User: The target is a GTPase-associated adaptor domain-containing protein from Betaproteobacteria.

Target sequence: MEAVAREVPPSPPTEADVTEPSTDNLVFRFWQLSGSQMRDIALELGLITKADLKVPPHQRYHSALKLAREKGLLVELAKEIEKREKCA

Starting nanobody, numbered sequentially: EVQLLESGGGEVQPGGSLRLSCAASGFSSRNTFMSWYRQAPGKQREWVSEINFGGSADYAESVKGRFTISRDNAKNTLYLQMSSLRAEDTAVYYCAKIDLTGGFGYITHWGQGTLVTVKP

Modelled complex:
């Protein structure tokens, strides 16, 4: 007897978030980018420095995304992500 | 159950080459970041290389140009091609699975390691 696992899709953005992407959606989209795209965005927005390139990408961008939220740069992050998604 | 099983370690002369493998099970490697770390005797475990969802690779400065990370999604296997090996590359090499839970990247699983010895 096989137990059916119920897959729960990610929640869509709420109505209040239509003009501004939700943090979870934005962060998920960021992680889908190539390594060079993540690096370029993070450097352009001042979210990482050259020293941060010494740590693994998963740790580097964990800190970068956290900083973007703290500094109120989520709109700018969304714009940079969108540019790269349209070029992909 | 998530498992990571490294293989391909051994003894090699300076300047030699080895290819390490990390057979993954219990998850699809195409949907995660995967990483190689190493631990030399008496030292802390250090990052070597990492590959993202789309196959983009990044490397620690000490191995850049000599090591190549890759992944075969059909075989669910991560590779580390090592060339121009040096004595300082002697270490136990570990693969690691990264989970992006909550939008943040964490290592959730480690392999047991495979020993690489570069003889003087």

Model: Every structure and every effect on binding discussed here is a computed prediction, not a measurement.

User: The first mutant combines N52F and G54R in the binder's CDR2. Asn52 hydrogen-bonds to the backbone of target Leu33, while Gly54 has no stable contact. True or false: together they change binding very little.

Model: False; predicted binding improves greatly, and this mutant becomes the reference. Phe52 rests against target Gly35, Met38 and Pro57, while Arg54 only grazes target Gln32. Covering that largely nonpolar patch with a ring may be worth more than the lost hydrogen bond, but this comparison cannot divide the credit between the mutations.

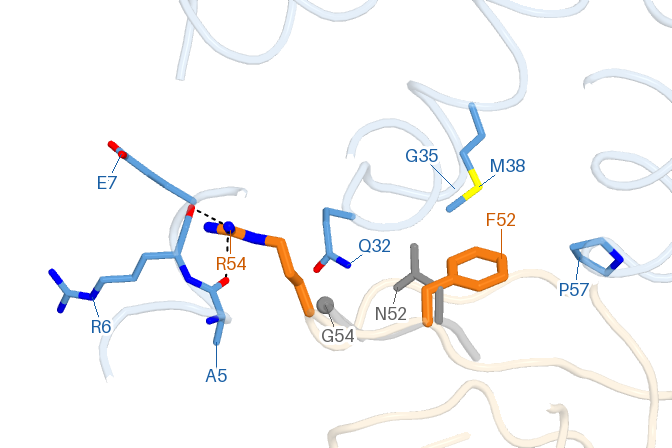
N52F and G54R near target Gln32, Gly35, Met38 and Pro57, with old side chains gray, new ones orange and target residues blue. The close-ups each come from a single predicted structure, whose polar contacts are dashed; the description keeps to bonds found in a majority of the models.

User: Gly105 in CDR3 lightly brushes target Trp31, His58 and His62. Does G105D improve complementarity at the interface?

Model: No, predicted binding worsens sharply, so Gly105 stays. Asp105 only skims target His62, and the loop's contacts rearrange. Binder Gly103 switches its backbone hydrogen bond from target Trp31 to Asp24, binder Phe104 leaves target His62 for Thr23 and Val27, and binder Ile107 loses target His58. There is probably little room for a charged side chain here.

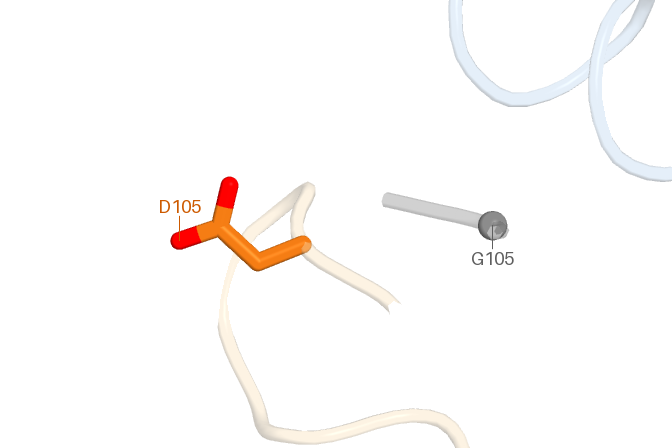
G105D, with the old binder overlaid on the new pose and no target residue near enough to draw.

User: Phe53 in CDR2 lies against target Trp31 and Gln32. Does the F53H mutant enhance binding?

Model: No, it reduces predicted binding, and Phe53 is kept. His53 touches target Gln32 and hydrogen-bonds to it, but loses Trp31. The new polar bond apparently fails to replace the contact between aromatic rings.

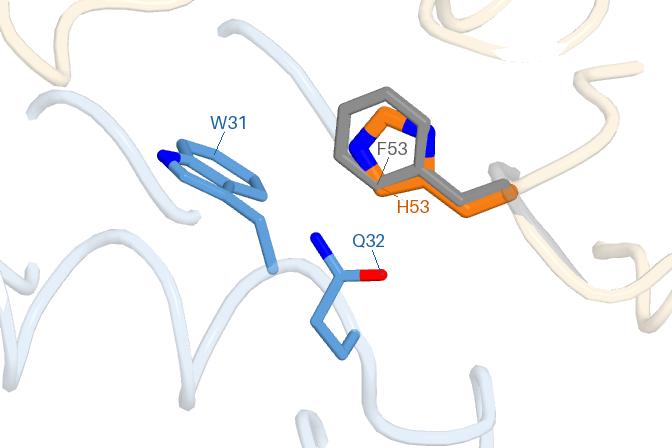
F53H beside target Trp31 and Gln32.

User: Binder Phe53 contacts target Trp31 and Gln32, and binder Arg54 just reaches that same glutamine. Before I put F53V with R54P on the order sheet, tell me: does the pair hurt binding?

Model: Yes, predicted binding suffers badly, so the pair is dropped. Val53 makes only glancing contact with target Trp31, Gln32, Leu33 and Met38, as Pro54 does with Gln32 and Leu33. Binder Ser56 loses target Ser34, although framework Trp47 gains target Lys54. Valine may be too short and proline may strain the loop, but their effects are not separated.

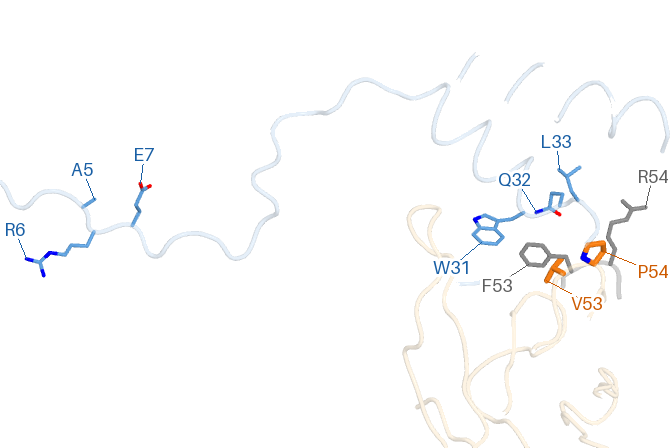
F53V and R54P near target Trp31, Gln32 and Leu33.

User: The backbone of Gly103 in CDR3 hydrogen-bonds to target Trp31. Evaluate how G103I affects this binder.

Model: It probably matches the reference in predicted binding and is not carried forward. Ile103 meets target Val27, Leu65 and Lys66, and the backbone of binder Gly102 takes over the bond to Trp31. Binder Tyr106 loses target His62, however, so gains and losses may cancel.

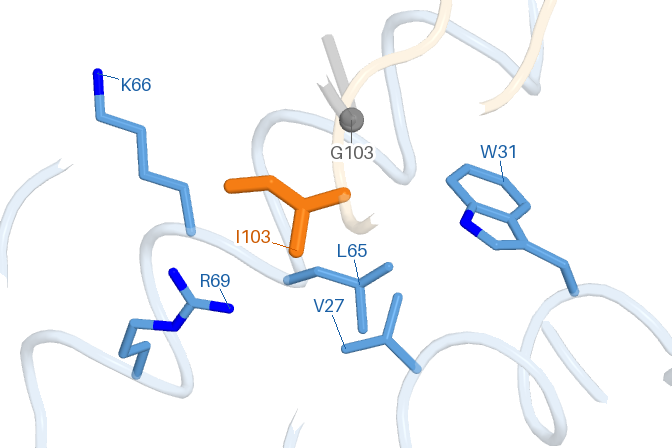
G103I among target Val27, Trp31, Leu65, Lys66 and Arg69.

User: Arg54 in CDR2 has only a faint contact with target Gln32. True or false: R54L changes binding very little.

Model: False; computed binding deteriorates severely, and Arg54 stays. Leu54 has the same faint contact, so the contacts do not explain the loss. Arginine's charge or its tolerance of water may matter.

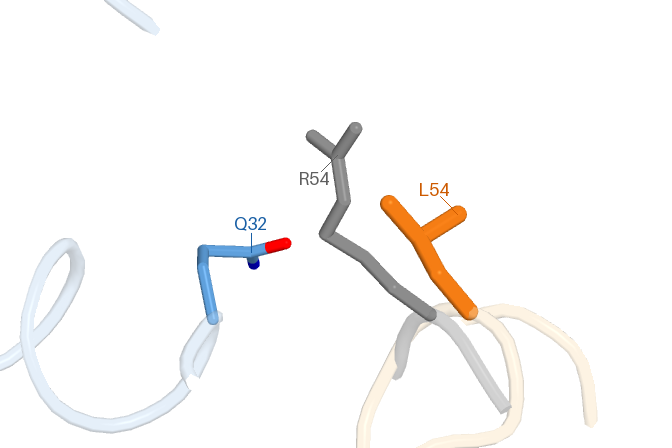
R54L near target Gln32, with the old binder overlaid on the new pose.

User: Does R54V, replacing that same arginine at the edge of target Gln32, improve complementarity?

Model: No, modelled binding worsens, and the reference is unchanged. Val54 settles against target Ser34, to no net benefit. Since leucine and valine both fall short of arginine, this position seems to prefer a long, charged side chain to a hydrophobic one.

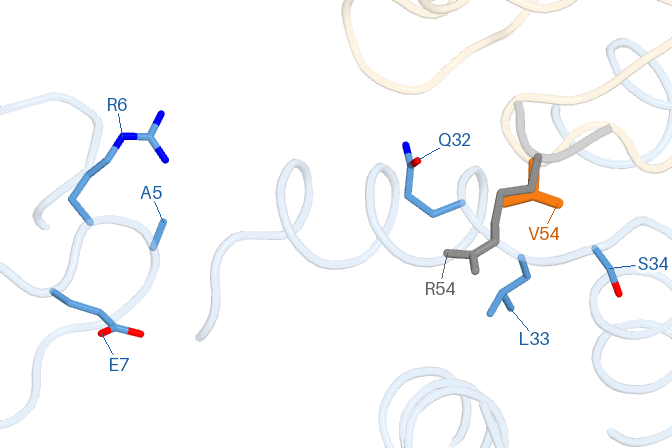
R54V beside target Gln32, Leu33 and Ser34.

User: Leu100 in CDR3 leans on target Trp31. Does the L100P mutant enhance binding?

Model: No, it greatly reduces predicted binding, so Leu100 remains. Pro100 has no lasting target contact, and binder Gly103 loses its backbone hydrogen bond to Trp31. Proline probably removes hydrophobic cover from the target's ring and may also distort the loop.

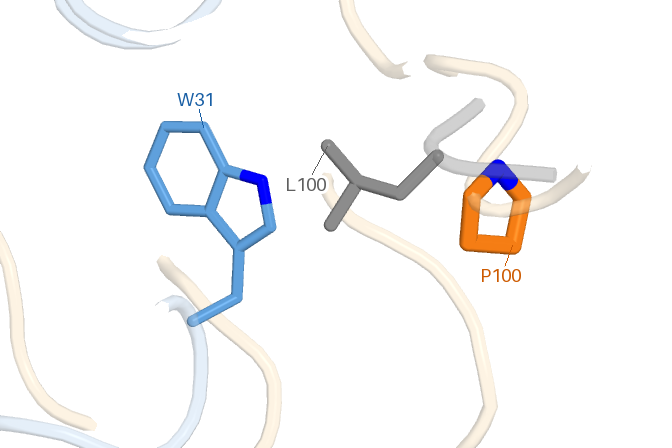
L100P next to target Trp31.

User: Phe104 in CDR3 sits against target His62 and Lys66. Before I order F104Q, does it hurt binding?

Model: No, it is predicted to be essentially neutral, and the reference stands. Gln104 keeps His62 but loses Lys66. Binder Gly103 also loses its bond to target Trp31, and binder Tyr106 its contact with target His62, suggesting that neither interaction is essential.

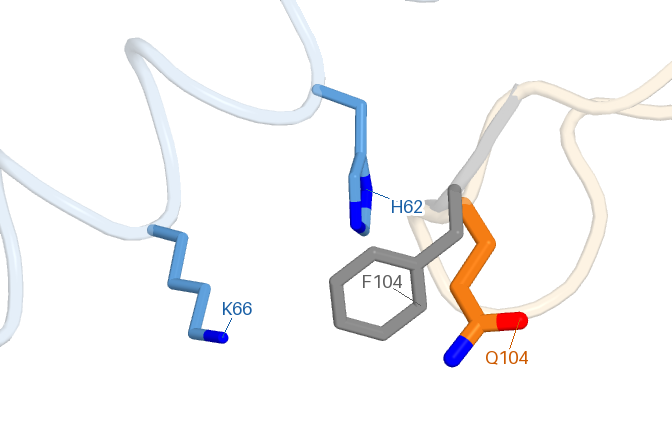
F104Q with target His62 and Lys66.

User: Phe33 in CDR1 contacts target Trp31. Evaluate F33W against the reference.

Model: It probably outperforms the reference in predicted binding, and takes its place. Trp33 keeps target Trp31 and also reaches Met38, Pro57 and His58, although binder Tyr106 loses target His62. The larger indole ring likely fills space that phenylalanine leaves open, bridging separate stretches of the target.

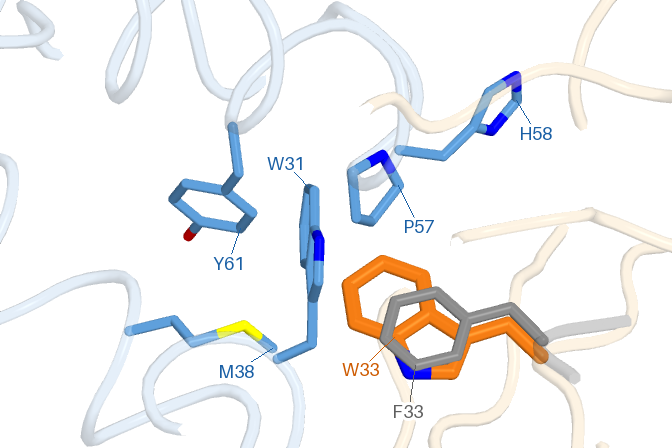
F33W among target Trp31, Met38, Pro57, His58 and Tyr61.

User: Phe52 in CDR2 covers target Gly35, Met38 and Pro57. True or false: compared with the new reference, F52V changes binding very little.

Model: False; predicted binding deteriorates, so Phe52 is retained. Val52 holds Met38 and Pro57 but misses Gly35. New contacts from binder Phe104 to target Lys66 and binder Tyr106 to target His62 do not compensate. A broad ring probably suits the surface over the target's glycine, which has no side chain to meet a short partner.

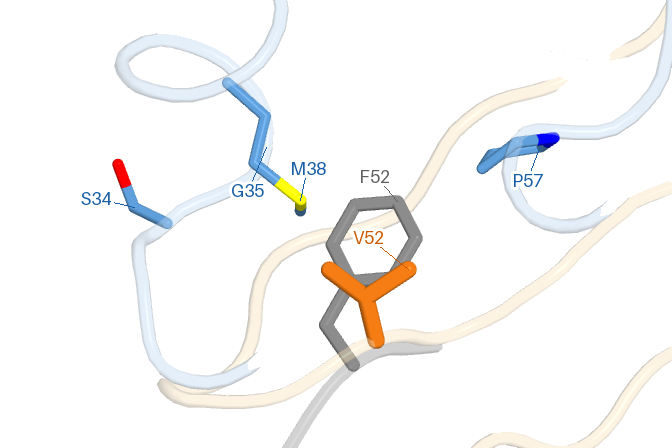
F52V near target Ser34, Gly35, Met38 and Pro57.

User: Alongside Phe52 on that patch, binder Ser56 touches target Ser34 and hydrogen-bonds to the backbone of Gly35. Does F52M with S56L improve complementarity?

Model: No, computed binding worsens greatly, and neither mutation is kept. Met52 retains target Gly35 and Pro57 but loses Met38, while Leu56 retains Ser34 without the hydrogen bond. Binder Phe104 picks up target Lys66 and Arg69. Losing the ring, the hydroxyl or both could be responsible.

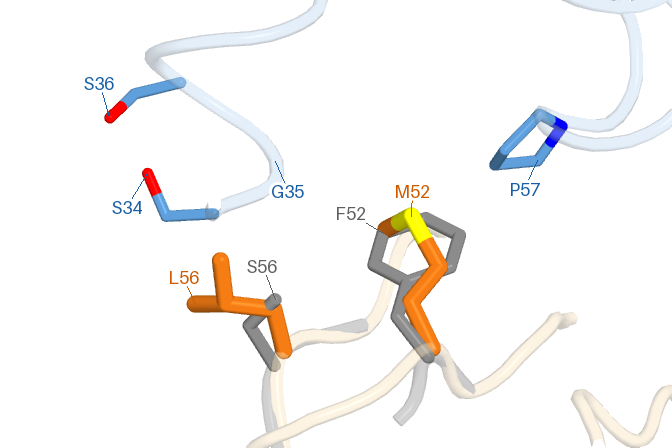
F52M and S56L near target Ser34, Gly35, Ser36 and Pro57, with the old binder overlaid on the new pose.

User: Glu50 in CDR2 contacts target Pro57 and His58, hydrogen-bonding to both the backbone and side chain of the latter. Does the E50H mutant enhance binding?

Model: No, it reduces predicted binding by a wide margin, so Glu50 stays. His50 touches only Pro57. Binder Trp33 also loses target Pro57, and binder Trp47 loses target Val55. Histidine probably cannot reproduce the way a forked carboxylate grips His58.

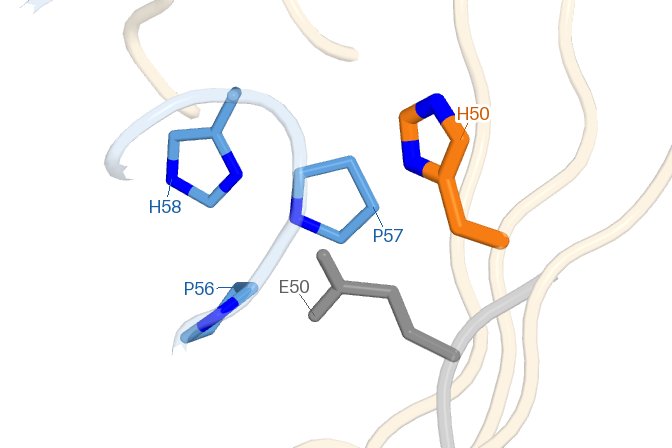
E50H beside target Pro56, Pro57 and His58.

User: Ser56 in CDR2 lies against target Ser34 and bonds to the Gly35 backbone. Before S56D goes on the order sheet, does it hurt binding?

Model: No, it is actually predicted to help, and this mutant becomes the reference. Asp56 preserves both interactions, while binder Arg54 now nestles against target Leu33 and Ser34. The carboxylate may accept a stronger hydrogen bond or help position the nearby arginine.

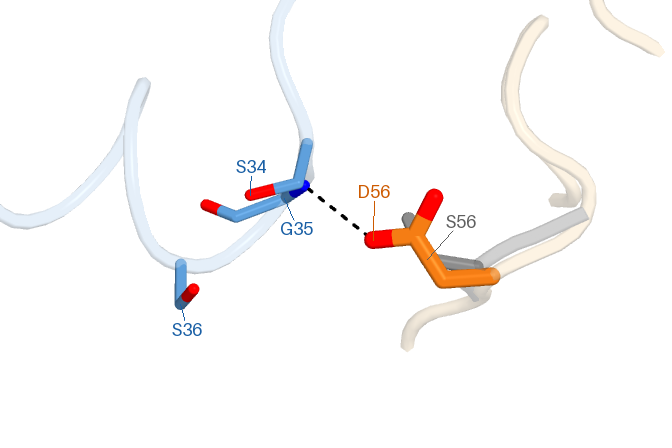
S56D near target Ser34, Gly35 and Ser36, with the old binder overlaid on the new pose.

User: Binder Asp56 now holds those contacts with target Ser34 and Gly35. Evaluate how D56T compares.

Model: It probably underperforms the reference in modelled binding, so Asp56 remains. Thr56 makes the same contact and hydrogen bond, leaving the difference unexplained by contacts. Both serine and threonine trail aspartate, which suggests that negative charge contributes.

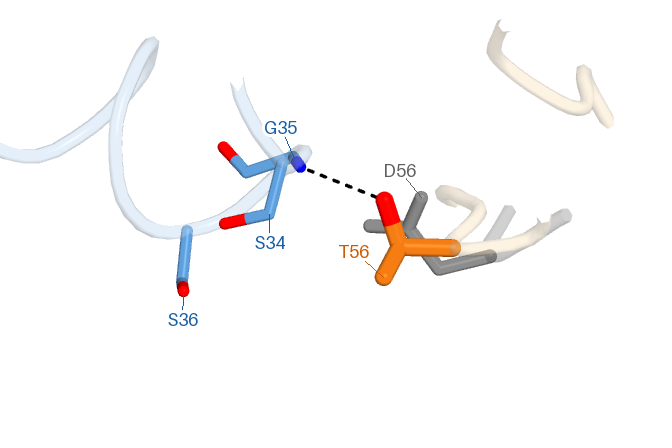
D56T beside target Ser34, Gly35 and Ser36.

User: In this reference, binder Phe104 rests on target His62. True or false: F104H changes binding very little.

Model: True, according to the prediction, and the reference keeps Phe104. His104 merely brushes target Trp31 and His62. As with glutamine, giving up the phenyl ring costs little, so this side chain probably bears little of the load.

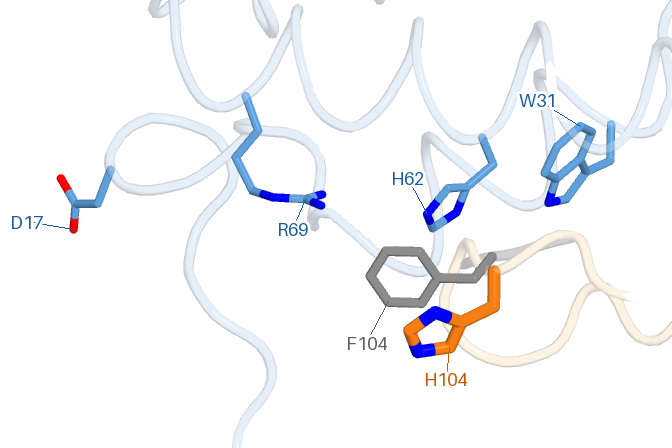
F104H with target Asp17, Trp31, His62 and Arg69.

User: Gly102 in CDR3 has no consistent target contact. Does G102L improve complementarity?

Model: No, predicted binding is about unchanged, and the mutation is left out. The pose shifts, but Leu102 finds no stable partner either. The added hydrophobic bulk presumably covers nothing useful.

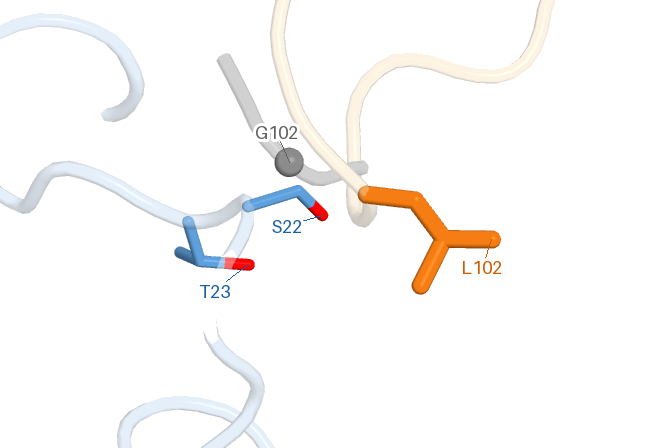
G102L near target Ser22 and Thr23, with the old binder overlaid on the new pose.

User: Trp33 in CDR1 spans target Trp31, Met38, Pro57 and His58, and Ile107 in CDR3 also meets His58. Does the mutant with W33Y and I107L enhance binding?

Model: No, it reduces expected binding and is set aside. Tyr33 keeps target Trp31 and Met38 and adds a hydrogen bond to the Trp31 backbone, but loses Pro57 and His58. Leu107 scarcely reaches His58. Looser packing around that histidine is a plausible cause, and either mutation could contribute.

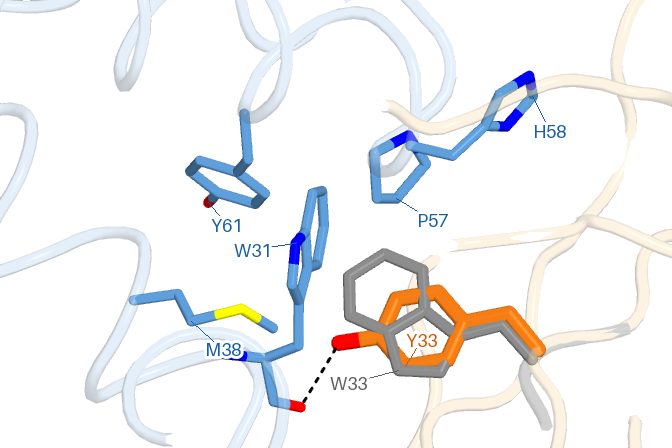
W33Y among target Trp31, Met38, Pro57, His58 and Tyr61.

User: In CDR3, Asp99 has no persistent target contact, and Phe104 touches target His62. Evaluate D99E together with F104V.

Model: The pair probably matches the reference in predicted binding and is not adopted. Glu99 still lacks a steady partner, Val104 keeps His62, and the backbone of binder Gly103 gains a hydrogen bond to that histidine. This fits the tolerance already seen at position 104.

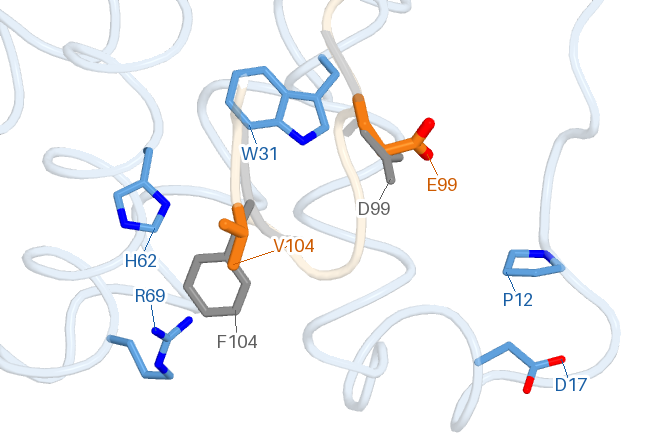
D99E and F104V with target Pro12, Asp17, Trp31, His62 and Arg69.

User: Which design comes out best overall?

Model: The one carrying F33W, N52F, G54R and S56D. Its predicted binding is far better than the starting nanobody's, and its interface is modelled with confidence.

Final sequence: EVQLLESGGGEVQPGGSLRLSCAASGFSSRNTWMSWYRQAPGKQREWVSEIFFRGDADYAESVKGRFTISRDNAKNTLYLQMSSLRAEDTAVYYCAKIDLTGGFGYITHWGQGTLVTVKP

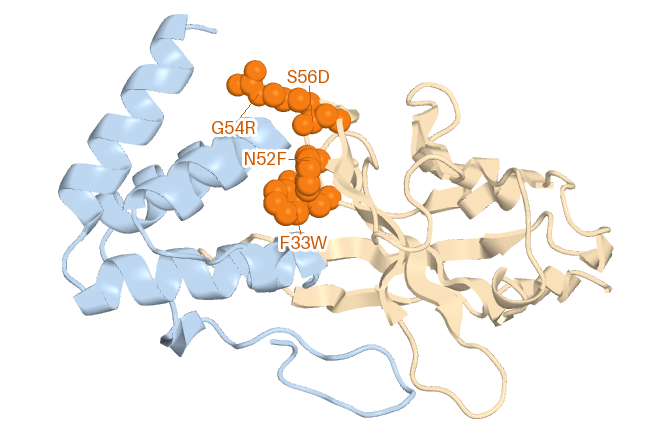
The whole final complex, with the target pale blue, the binder pale orange and side chains that differ from the start as orange spheres.

User: What does this target want from a binder?

Model: The predictions favor large hydrophobic side chains over target Trp31, Gly35, Met38 and Pro57: tryptophan at binder position 33, phenylalanine at 52 and 53, and leucine at 100. They also favor carboxylates as polar anchors, with Glu50 bonding to target His58 and Asp56 to the target's Gly35 backbone. Arginine is preferred at 54, where in the final model it lies along target Leu33 and Ser34 and bonds to the Gln32 backbone.

Binder Trp47 against target Pro56 and Pro57, binder Ile98 against target His58, and the salt bridge from binder Asp58 to target Arg60 also support the modelled interface, though no mutant tests them.

The predictions argue against shrinking the aromatic rings at 33, 52 and 53, and against histidine at 50, hydrophobic replacements at 54, proline at 100 and aspartate in place of Gly105. Binder positions 102 to 104 accept the changes tried without clear gain, so the predictions favor concentrating on close packing and well-placed charges in CDR1 and CDR2.